Tuning a nanobody against ribosomal protein bL17

The surface that this nanobody came to cover on bL17, a protein of the bacterial large ribosomal subunit, spanned two helical stretches and the loops that follow them. It mixed charged side chains with small polar and nonpolar ones.

The target sequence was: MSKPSKGPRLGSGPAHEKLLLGTLAAQLFEKGKLTTTEAKARRLRPLAERLITHAKKGDLPARRRVMARISSKSVVHTLFTEIAPRFATRDGGYTRITKIGPRKGDNAPMAVIEMVEAGSPVKKVAKKAAAKAE

The starting nanobody was: QVQLQESGGGLVQPGGSLRLSCAASGSISGANWVGWYRQDPGKGRELVALINRMGDTYYAGSVKGRFTISRDNAKNTVYLEMSSLKPEDTAVYYCNAIALSDSGRRRQFWGQGTQVTVSS

The two are predicted to dock like this:
């Protein structure tokens, strides 16, 4: 029986990426911002904003959906009790990505992704947020 | 549709206590977040406290430790217990309910407000 010597080198598959993005989301919610590659920041943003949207619902099914992506109970608690309330009257636009140039060594393009202040202008979804704040 | 009516505001001396109540004409058990905002004249409304369906609570830093929010779904009422009141707590306090529609769109419902004045 031949040995699959090449399987582990492809650890960037869909399951691995899902775990990575969940870990990054937890770091973002814990620290308020994080530095990562531009590619990872762009992949992280829709997950992070979806998790905030779930937390804003504030019910048990939404908590279960968040816990499917974030294993840390303390981070989930923070998301529901500290982060989501900051955005209770806002529809979308919870994060911002700032490019900071290439990393030394491998020259990877880097960015900072961070949660916005609750009163900050929403560049991309301001119309949605304003229309639903009735 | 939910209609909200606040009560319990008034004049109180610094260090005093008040209990605000918010009675709803519809069920608040369906609301995702219910709570209190406050507003000084000419300024935007400041979030004070919220409570969700699971009983998780949020408090603004300026009131944490002094204010307690609770809800009684059977009575369709939300309470804000305010203690150790300070002159800077003087404001009109608004009850707020936030509910998701069937389409997932968020709707807000506001009461008419109740005045709280803290002065020596």
């Amino acid at each position: 029986m031949s040995k699959p010597s090449k399987g582990p080198r492809l650890g960037s598959g869909p399951a691995h990426e899902k775990l990575l993005l969940g870990t990054l989301a937890a770091q973002l919610f814990e620290k308020g911002k994080l530095t990562t590659t531009e590619a990872k920041a762009r992949r992280l943003r829709p997950l992070a904003e979806r998790l905030i949207t779930h937390a804003k619902k504030g019910d048990l099914p939404a908590r279960r959906r968040v816990m499917a992506r974030i294993s840390s109970k303390s981070v989930v608690h923070t998301l529901f009790t500290e982060i989501a309330p900051r955005f209770a009257t806002r529809d979308g636009g919870y994060t911002r990505i700032t490019k900071i140039g290439p990393r030394k060594g491998d020259n990877a393009p880097m960015a900072v992704i961070e949660m916005v202040e609750a009163g900050s202008p929403v560049k991309k979804v301001a119309k949605k947020a304003a229309a639903k704040a009735e | 549709q939910v209609q909200l009516q606040e009560s319990g505001g008034g004049l109180v001396q610094p260090g005093g206590s008040l209990r605000l109540s918010c009675a709803a004409s519809g069920s608040i058990s369906g609301a995702n977040w219910v709570g209190w905002y406050r507003q000084d004249p000419g300024k935007g409304r400041e979030l004070v406290a919220l409570i969700n369906r699971m009983g998780d609570t949020y408090y603004a830093g300026s009131v944490k430790g002094r204010f307690t929010i609770s809800r009684d779904n059977a009575k369709n009422t939300v309470y804000l217990e305010m203690s150790s009141l300070k002159p800077e707590d003087t404001a009109v306090y608004y009850c707020n309910a936030i509910a998701l529609s069937d389409s997932g769109r968020r709707r807000q419902f506001w009461g008419q407000g109740t005045q709280v004045t803290v002065s020596s």

Residues are numbered sequentially along each chain, without an antibody numbering scheme. All structures and effects on binding here are a prediction model's presumably reasonable guesses, and none was measured. Each design was compared with the baseline, the best design up to that point.

The first design made the substitution R53K in CDR2. The starting nanobody had no reliable pose, so R53 had no contacts to assign. The change was predicted to strengthen binding, and it became the baseline. K53 lay at the edge of the target's K57, G58 and D59. Both side chains are positive, and such faint contacts do not explain the gain.

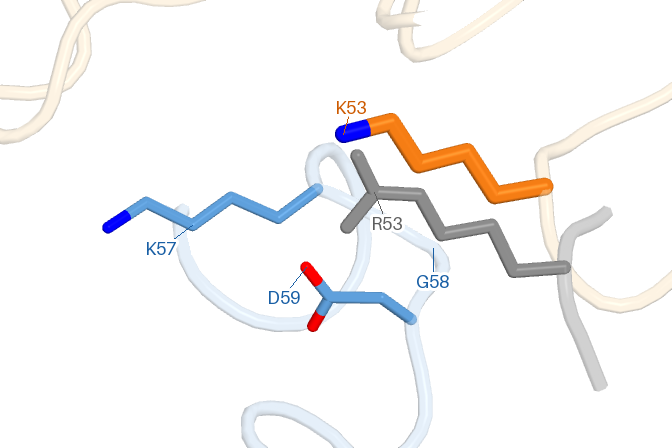
R53K beside target K57, G58 and D59, with the old side chain gray, the new one orange and the target's residues blue. Only one of the repeated predictions is pictured each time, with dashes for its possible hydrogen bonds; the discussion ignores those that don't recur across predictions.

In CDR3, I98R replaced an isoleucine that rested on the target's A88. This was expected to hurt badly and was dropped. The model could no longer place the binder with confidence, probably because a long, charged side chain suits a small nonpolar contact poorly.

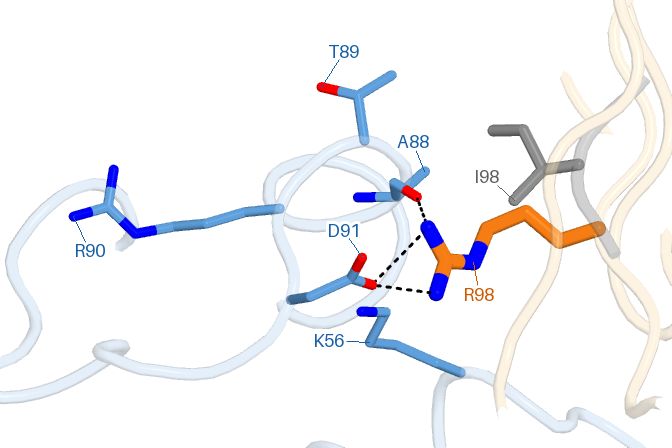
I98R with target K56, A88, T89, R90 and D91.

N32D altered a CDR1 asparagine that lay against the target's K57 and hydrogen-bonded to its backbone. The design was predicted to bind worse, and the baseline stood. No dependable pose emerged. An acid near a lysine may look attractive, but aspartate lacks the amide hydrogen that asparagine may have been donating to the backbone.

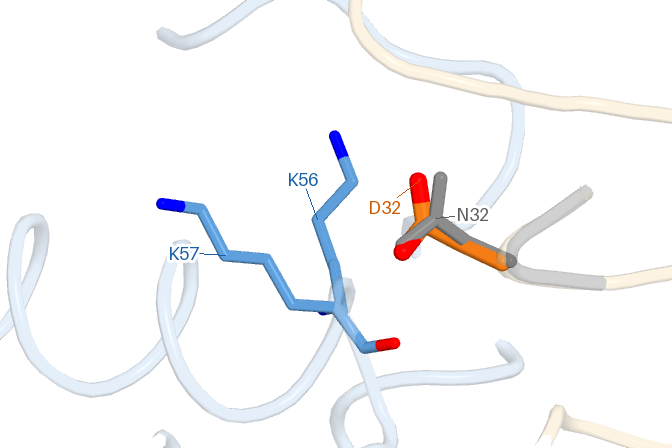
N32D laid onto the earlier pose, with target K56 and K57.

K53Y and Y58P were made together in CDR2, where K53 grazed target residues K57 to D59 and Y58 sat on the target's P85. The pair was predicted to destabilize the complex severely and was discarded. The pose became uncertain. Tyrosine removed a positive charge and proline may have distorted the binder's backbone, but neither can be blamed alone.

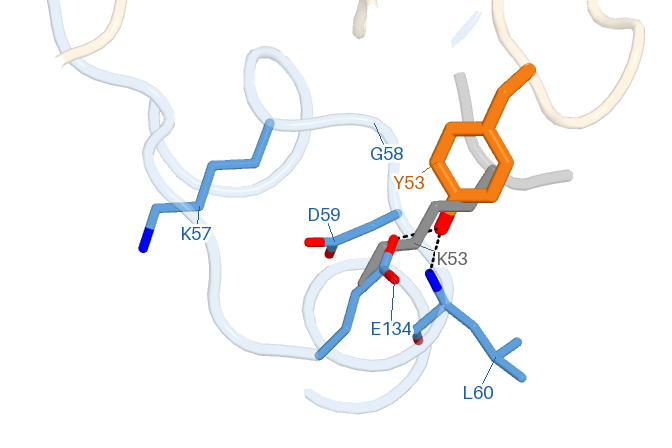
K53Y with target K57, G58, D59, L60 and E134.

T57E changed a CDR2 threonine that only brushed the target's T81. Predicted binding stayed about the same, so the baseline was unchanged. E57 was just as peripheral, although the pose moved: the binder's Y58 met target T81, its K64 formed a salt bridge with target E82, and its R106 stopped packing on target D91. These changes may have offset one another.

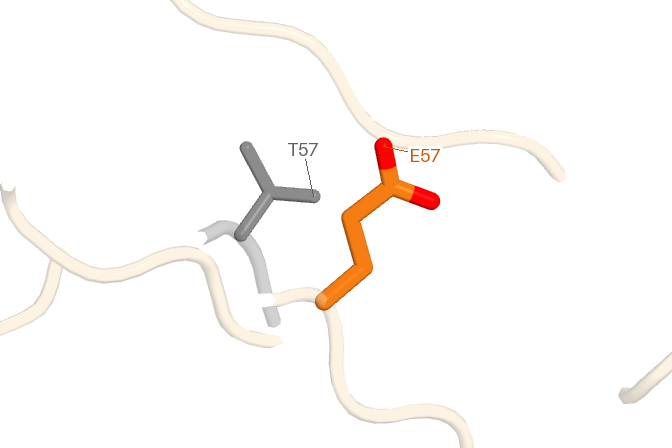
T57E, with no target residue close enough to be drawn.

Y58N exchanged the tyrosine lying on the target's P85 for a smaller amide. It was expected to help and was carried forward. N58 kept the P85 contact and added a hydrogen bond to the backbone of target T81. The shorter side chain apparently put a polar group at the right distance for that bond.

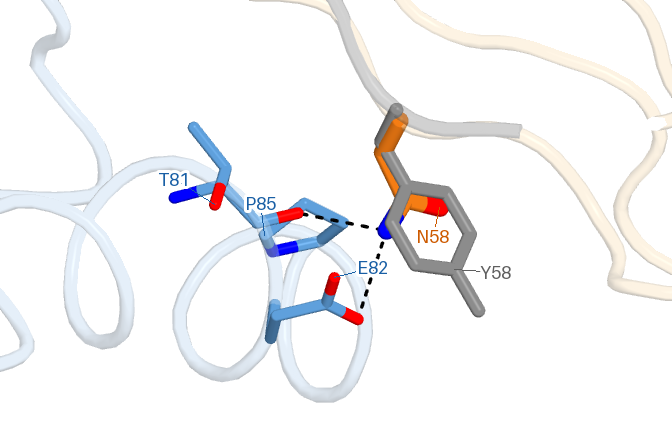
Y58N with target T81, E82 and P85, the old binder laid onto the new pose.

N52L replaced a CDR2 asparagine nestled against the target's G58. The design was predicted to bind far worse and was set aside. It had no trustworthy pose. Glycine leaves its backbone exposed, and leucine may have had the wrong shape or too little polarity to lie there.

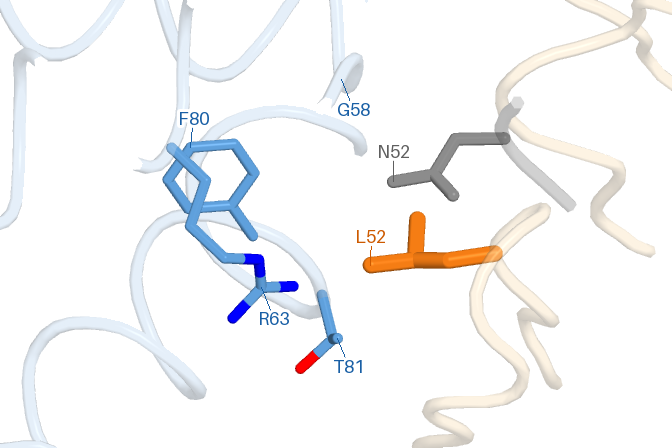
N52L with target G58, R63, F80 and T81.

Another design combined T57V with R106K. The binder's T57 still skimmed target T81. R106, in CDR3, lay against target T89 and D91, hydrogen-bonded to the T89 backbone and made a salt bridge with D91, but it also sat near the like charge of target K56. The pair made little predicted difference and was not kept. V57 remained marginal, while K106 preserved the favorable contacts without the close approach to K56. Lysine seemed able to stand in for arginine, with no evident net reward for easing the repulsion.

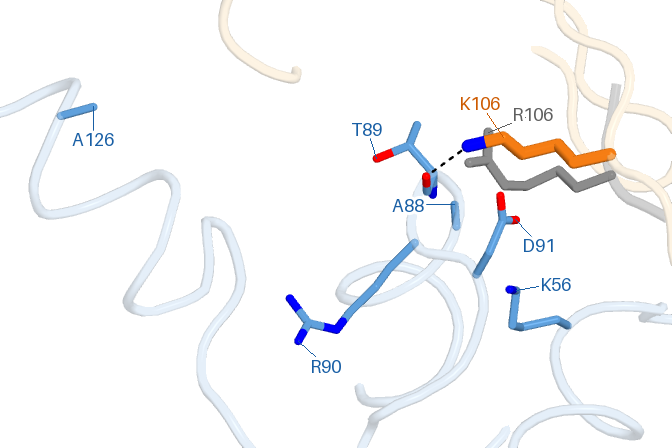
R106K with target K56, A88, T89, R90 and D91.

D56N neutralized a CDR2 aspartate that formed a salt bridge with the target's R63 and touched its T81. The substitution was predicted to weaken binding sharply and was rejected. No reliable pose remained. Because the two side chains are nearly the same size, the lost negative charge was the likeliest cause.

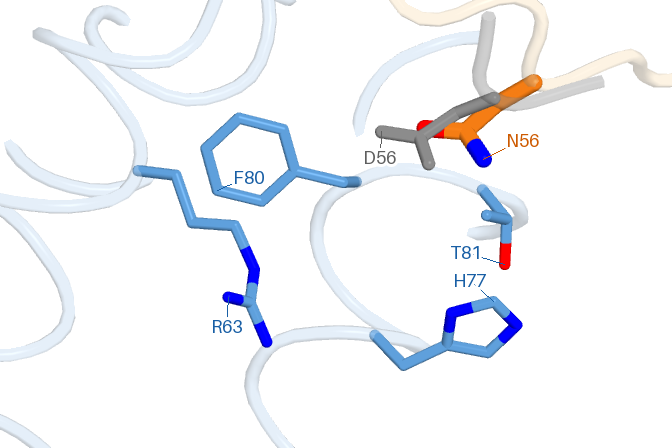
D56N with target R63, H77, F80 and T81.

L50E put an acid in place of the CDR2 leucine that leaned on the target's P85. It was expected to hurt a great deal, and leucine stayed. The binder lost its defined placement, plausibly because burying a charge against a nonpolar proline ring is costly.

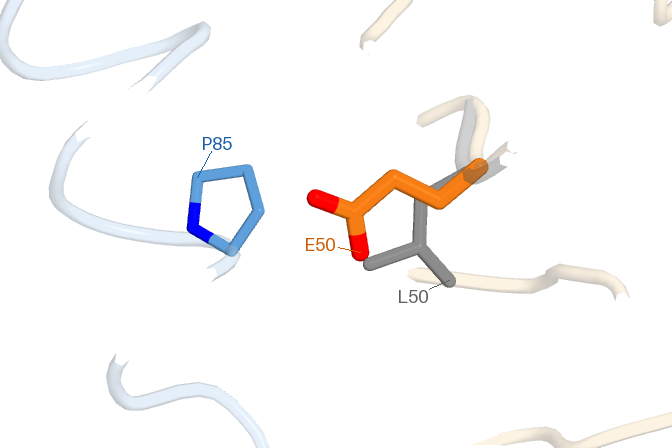
L50E laid onto the earlier pose, with target P85.

D56L and R106W together replaced two charged binder residues, the first touching target R63 and T81, the second target T89 and D91. This design was predicted to bind worse and went no further. Its pose was unresolved. Both salt bridges were forfeited, and although the result agreed with a preference for aspartate at binder position 56, the tryptophan's share could not be separated.

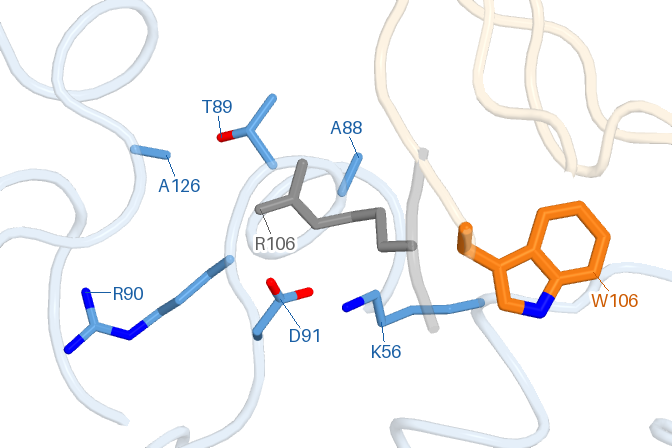
R106W laid onto the earlier pose, with target K56, A88, T89, R90 and D91.

K53Q returned to the binder's position 53, where the lysine now packed on target D59 and shared a backbone-to-backbone hydrogen bond with target G58. The change was predicted to weaken binding, so lysine was retained. Q53 only skirted target K57, G58 and D59. A positive charge near D59 may help seat the loop, but charge cannot be the whole story, since arginine had also fared worse than lysine.

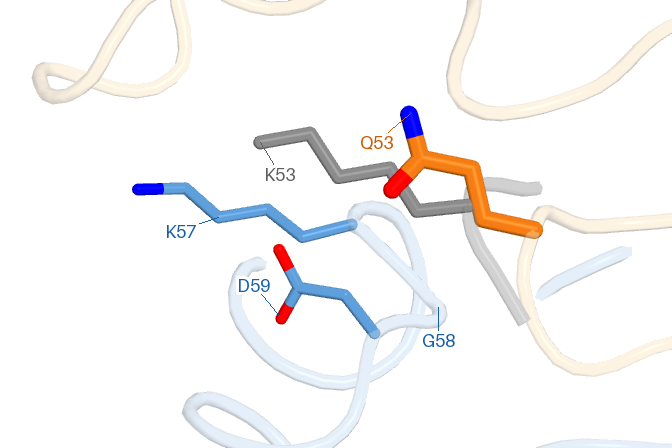
K53Q with target K57, G58 and D59.

W33F shrank a CDR1 tryptophan that hydrogen-bonded to the backbone of target K56 and rested on target P85. The design was predicted to bind far better and became the baseline. F33 gave up the hydrogen bond but fitted against the target's K56, A84, P85 and A88. The smaller ring probably settled more fully into this mostly nonpolar patch, and the better fit seems to have outweighed the lost bond.

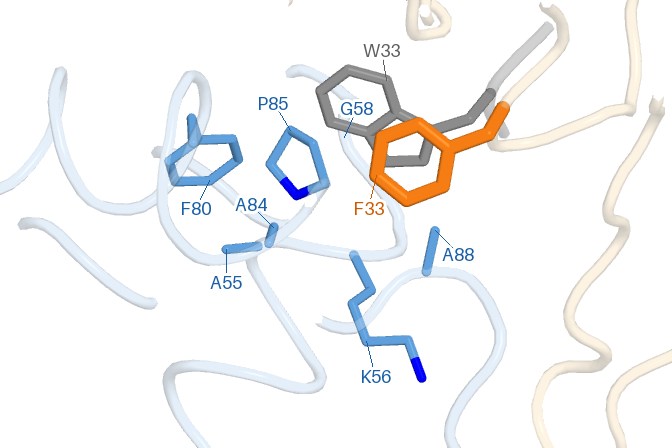
W33F with target K56, A84, P85, A88 and their neighbors.

L100V and R106A shortened two CDR3 side chains. L100 lay on the target's K56 and K57, while R106 packed on target T89 and D91, with its hydrogen bond to the former and salt bridge to the latter. The pair was predicted to stabilize the complex, and both were adopted. V100 kept its packing and gained a backbone hydrogen bond to K57. A106 lost the salt bridge and the bond to T89, but still touched T89 and bonded through its backbone to D91.

The pose also shifted. The binder's D102 formed a salt bridge with target K57, its G104 made a backbone hydrogen bond to target K56, and its R105 met target D91. Smaller side chains may have let the loop lie closer, although neither substitution can be credited alone.

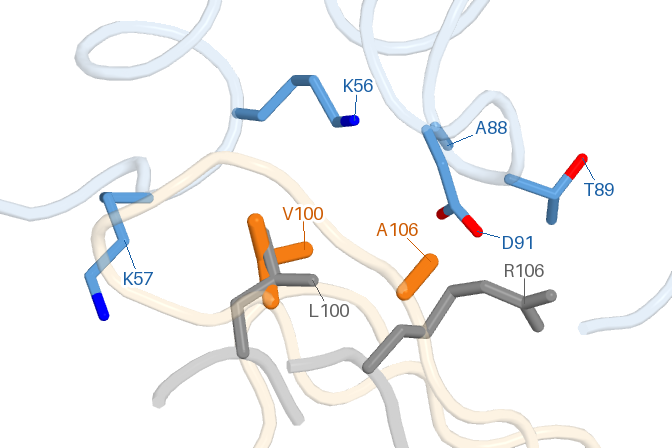
R106A and L100V with target K56, K57, A88, T89 and D91, the old binder laid onto the new pose.

N52A trimmed the binder's asparagine that sat against target G58. This was predicted to destabilize the complex greatly and was not kept. A52 found no stable contact, and the binder moved: N32 stopped packing on target K57, K53 came off target D59, and M54 lost its backbone hydrogen bond to G58. Since leucine had also fared badly, asparagine's particular shape and polarity probably supported the surrounding contacts.

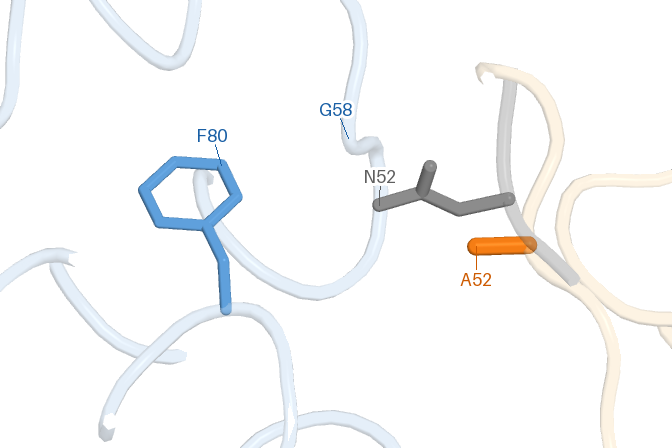
N52A with target G58 and F80.

S103G removed the side chain of a CDR3 serine that hardly reached the target's T53. It was expected neither to help nor to hurt, and the baseline stood. G103 made the same glancing contact, suggesting that the serine contributed little.

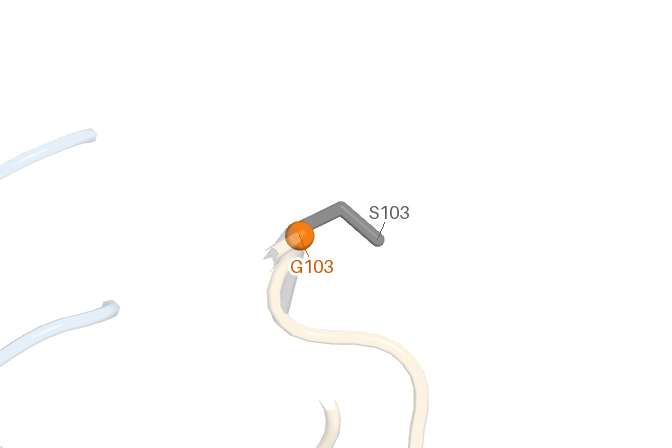
S103G, with no target residue near enough to be drawn.

The best design overall carried W33F, R53K, Y58N, L100V and R106A. It had a confidently modelled interface and was predicted to bind far better than the starting nanobody.

Its sequence was: QVQLQESGGGLVQPGGSLRLSCAASGSISGANFVGWYRQDPGKGRELVALINKMGDTNYAGSVKGRFTISRDNAKNTVYLEMSSLKPEDTAVYYCNAIAVSDSGRARQFWGQGTQVTVSS

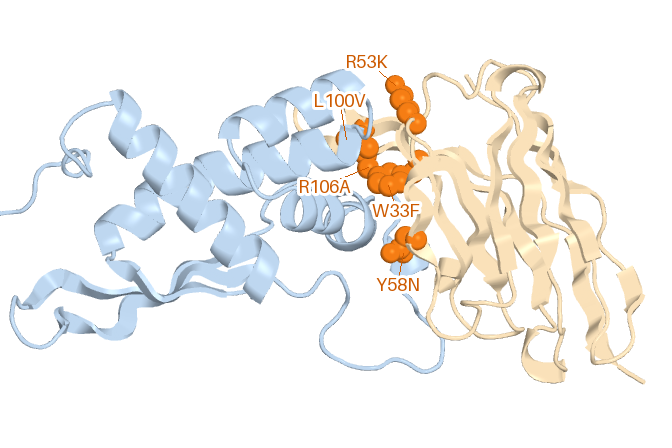
The whole final complex, with the target pale blue, the binder pale orange and the side chains that differ from the start as orange spheres.

Against the target's A84, P85 and A88, the predictions favored well-fitted nonpolar side chains: phenylalanine rather than tryptophan at binder position 33, with L50 and I98 alongside. Along the target's exposed backbone they favored asparagines, with binder N32 at target K57, N52 at G58 and N58 at T81. Lysine was preferred at binder position 53, next to target D59, and the untested M54 spread across the target's G58 to L60, R63 and F80. Aspartate was preferred at binder position 56, near R63, although the final model showed only its contact with T81.

In CDR3, the predictions favored the compact pair V100 and A106, accompanied by backbone hydrogen bonds to target K56, K57 and D91 and a salt bridge from binder D102 to K57. Binder positions 57 and 103 were indifferent to the substitutions tried. The changes to avoid, by these predictions, were adding charge at binder positions 32, 50 or 98, removing it at 53 or 56, and trading N52 for a nonpolar residue.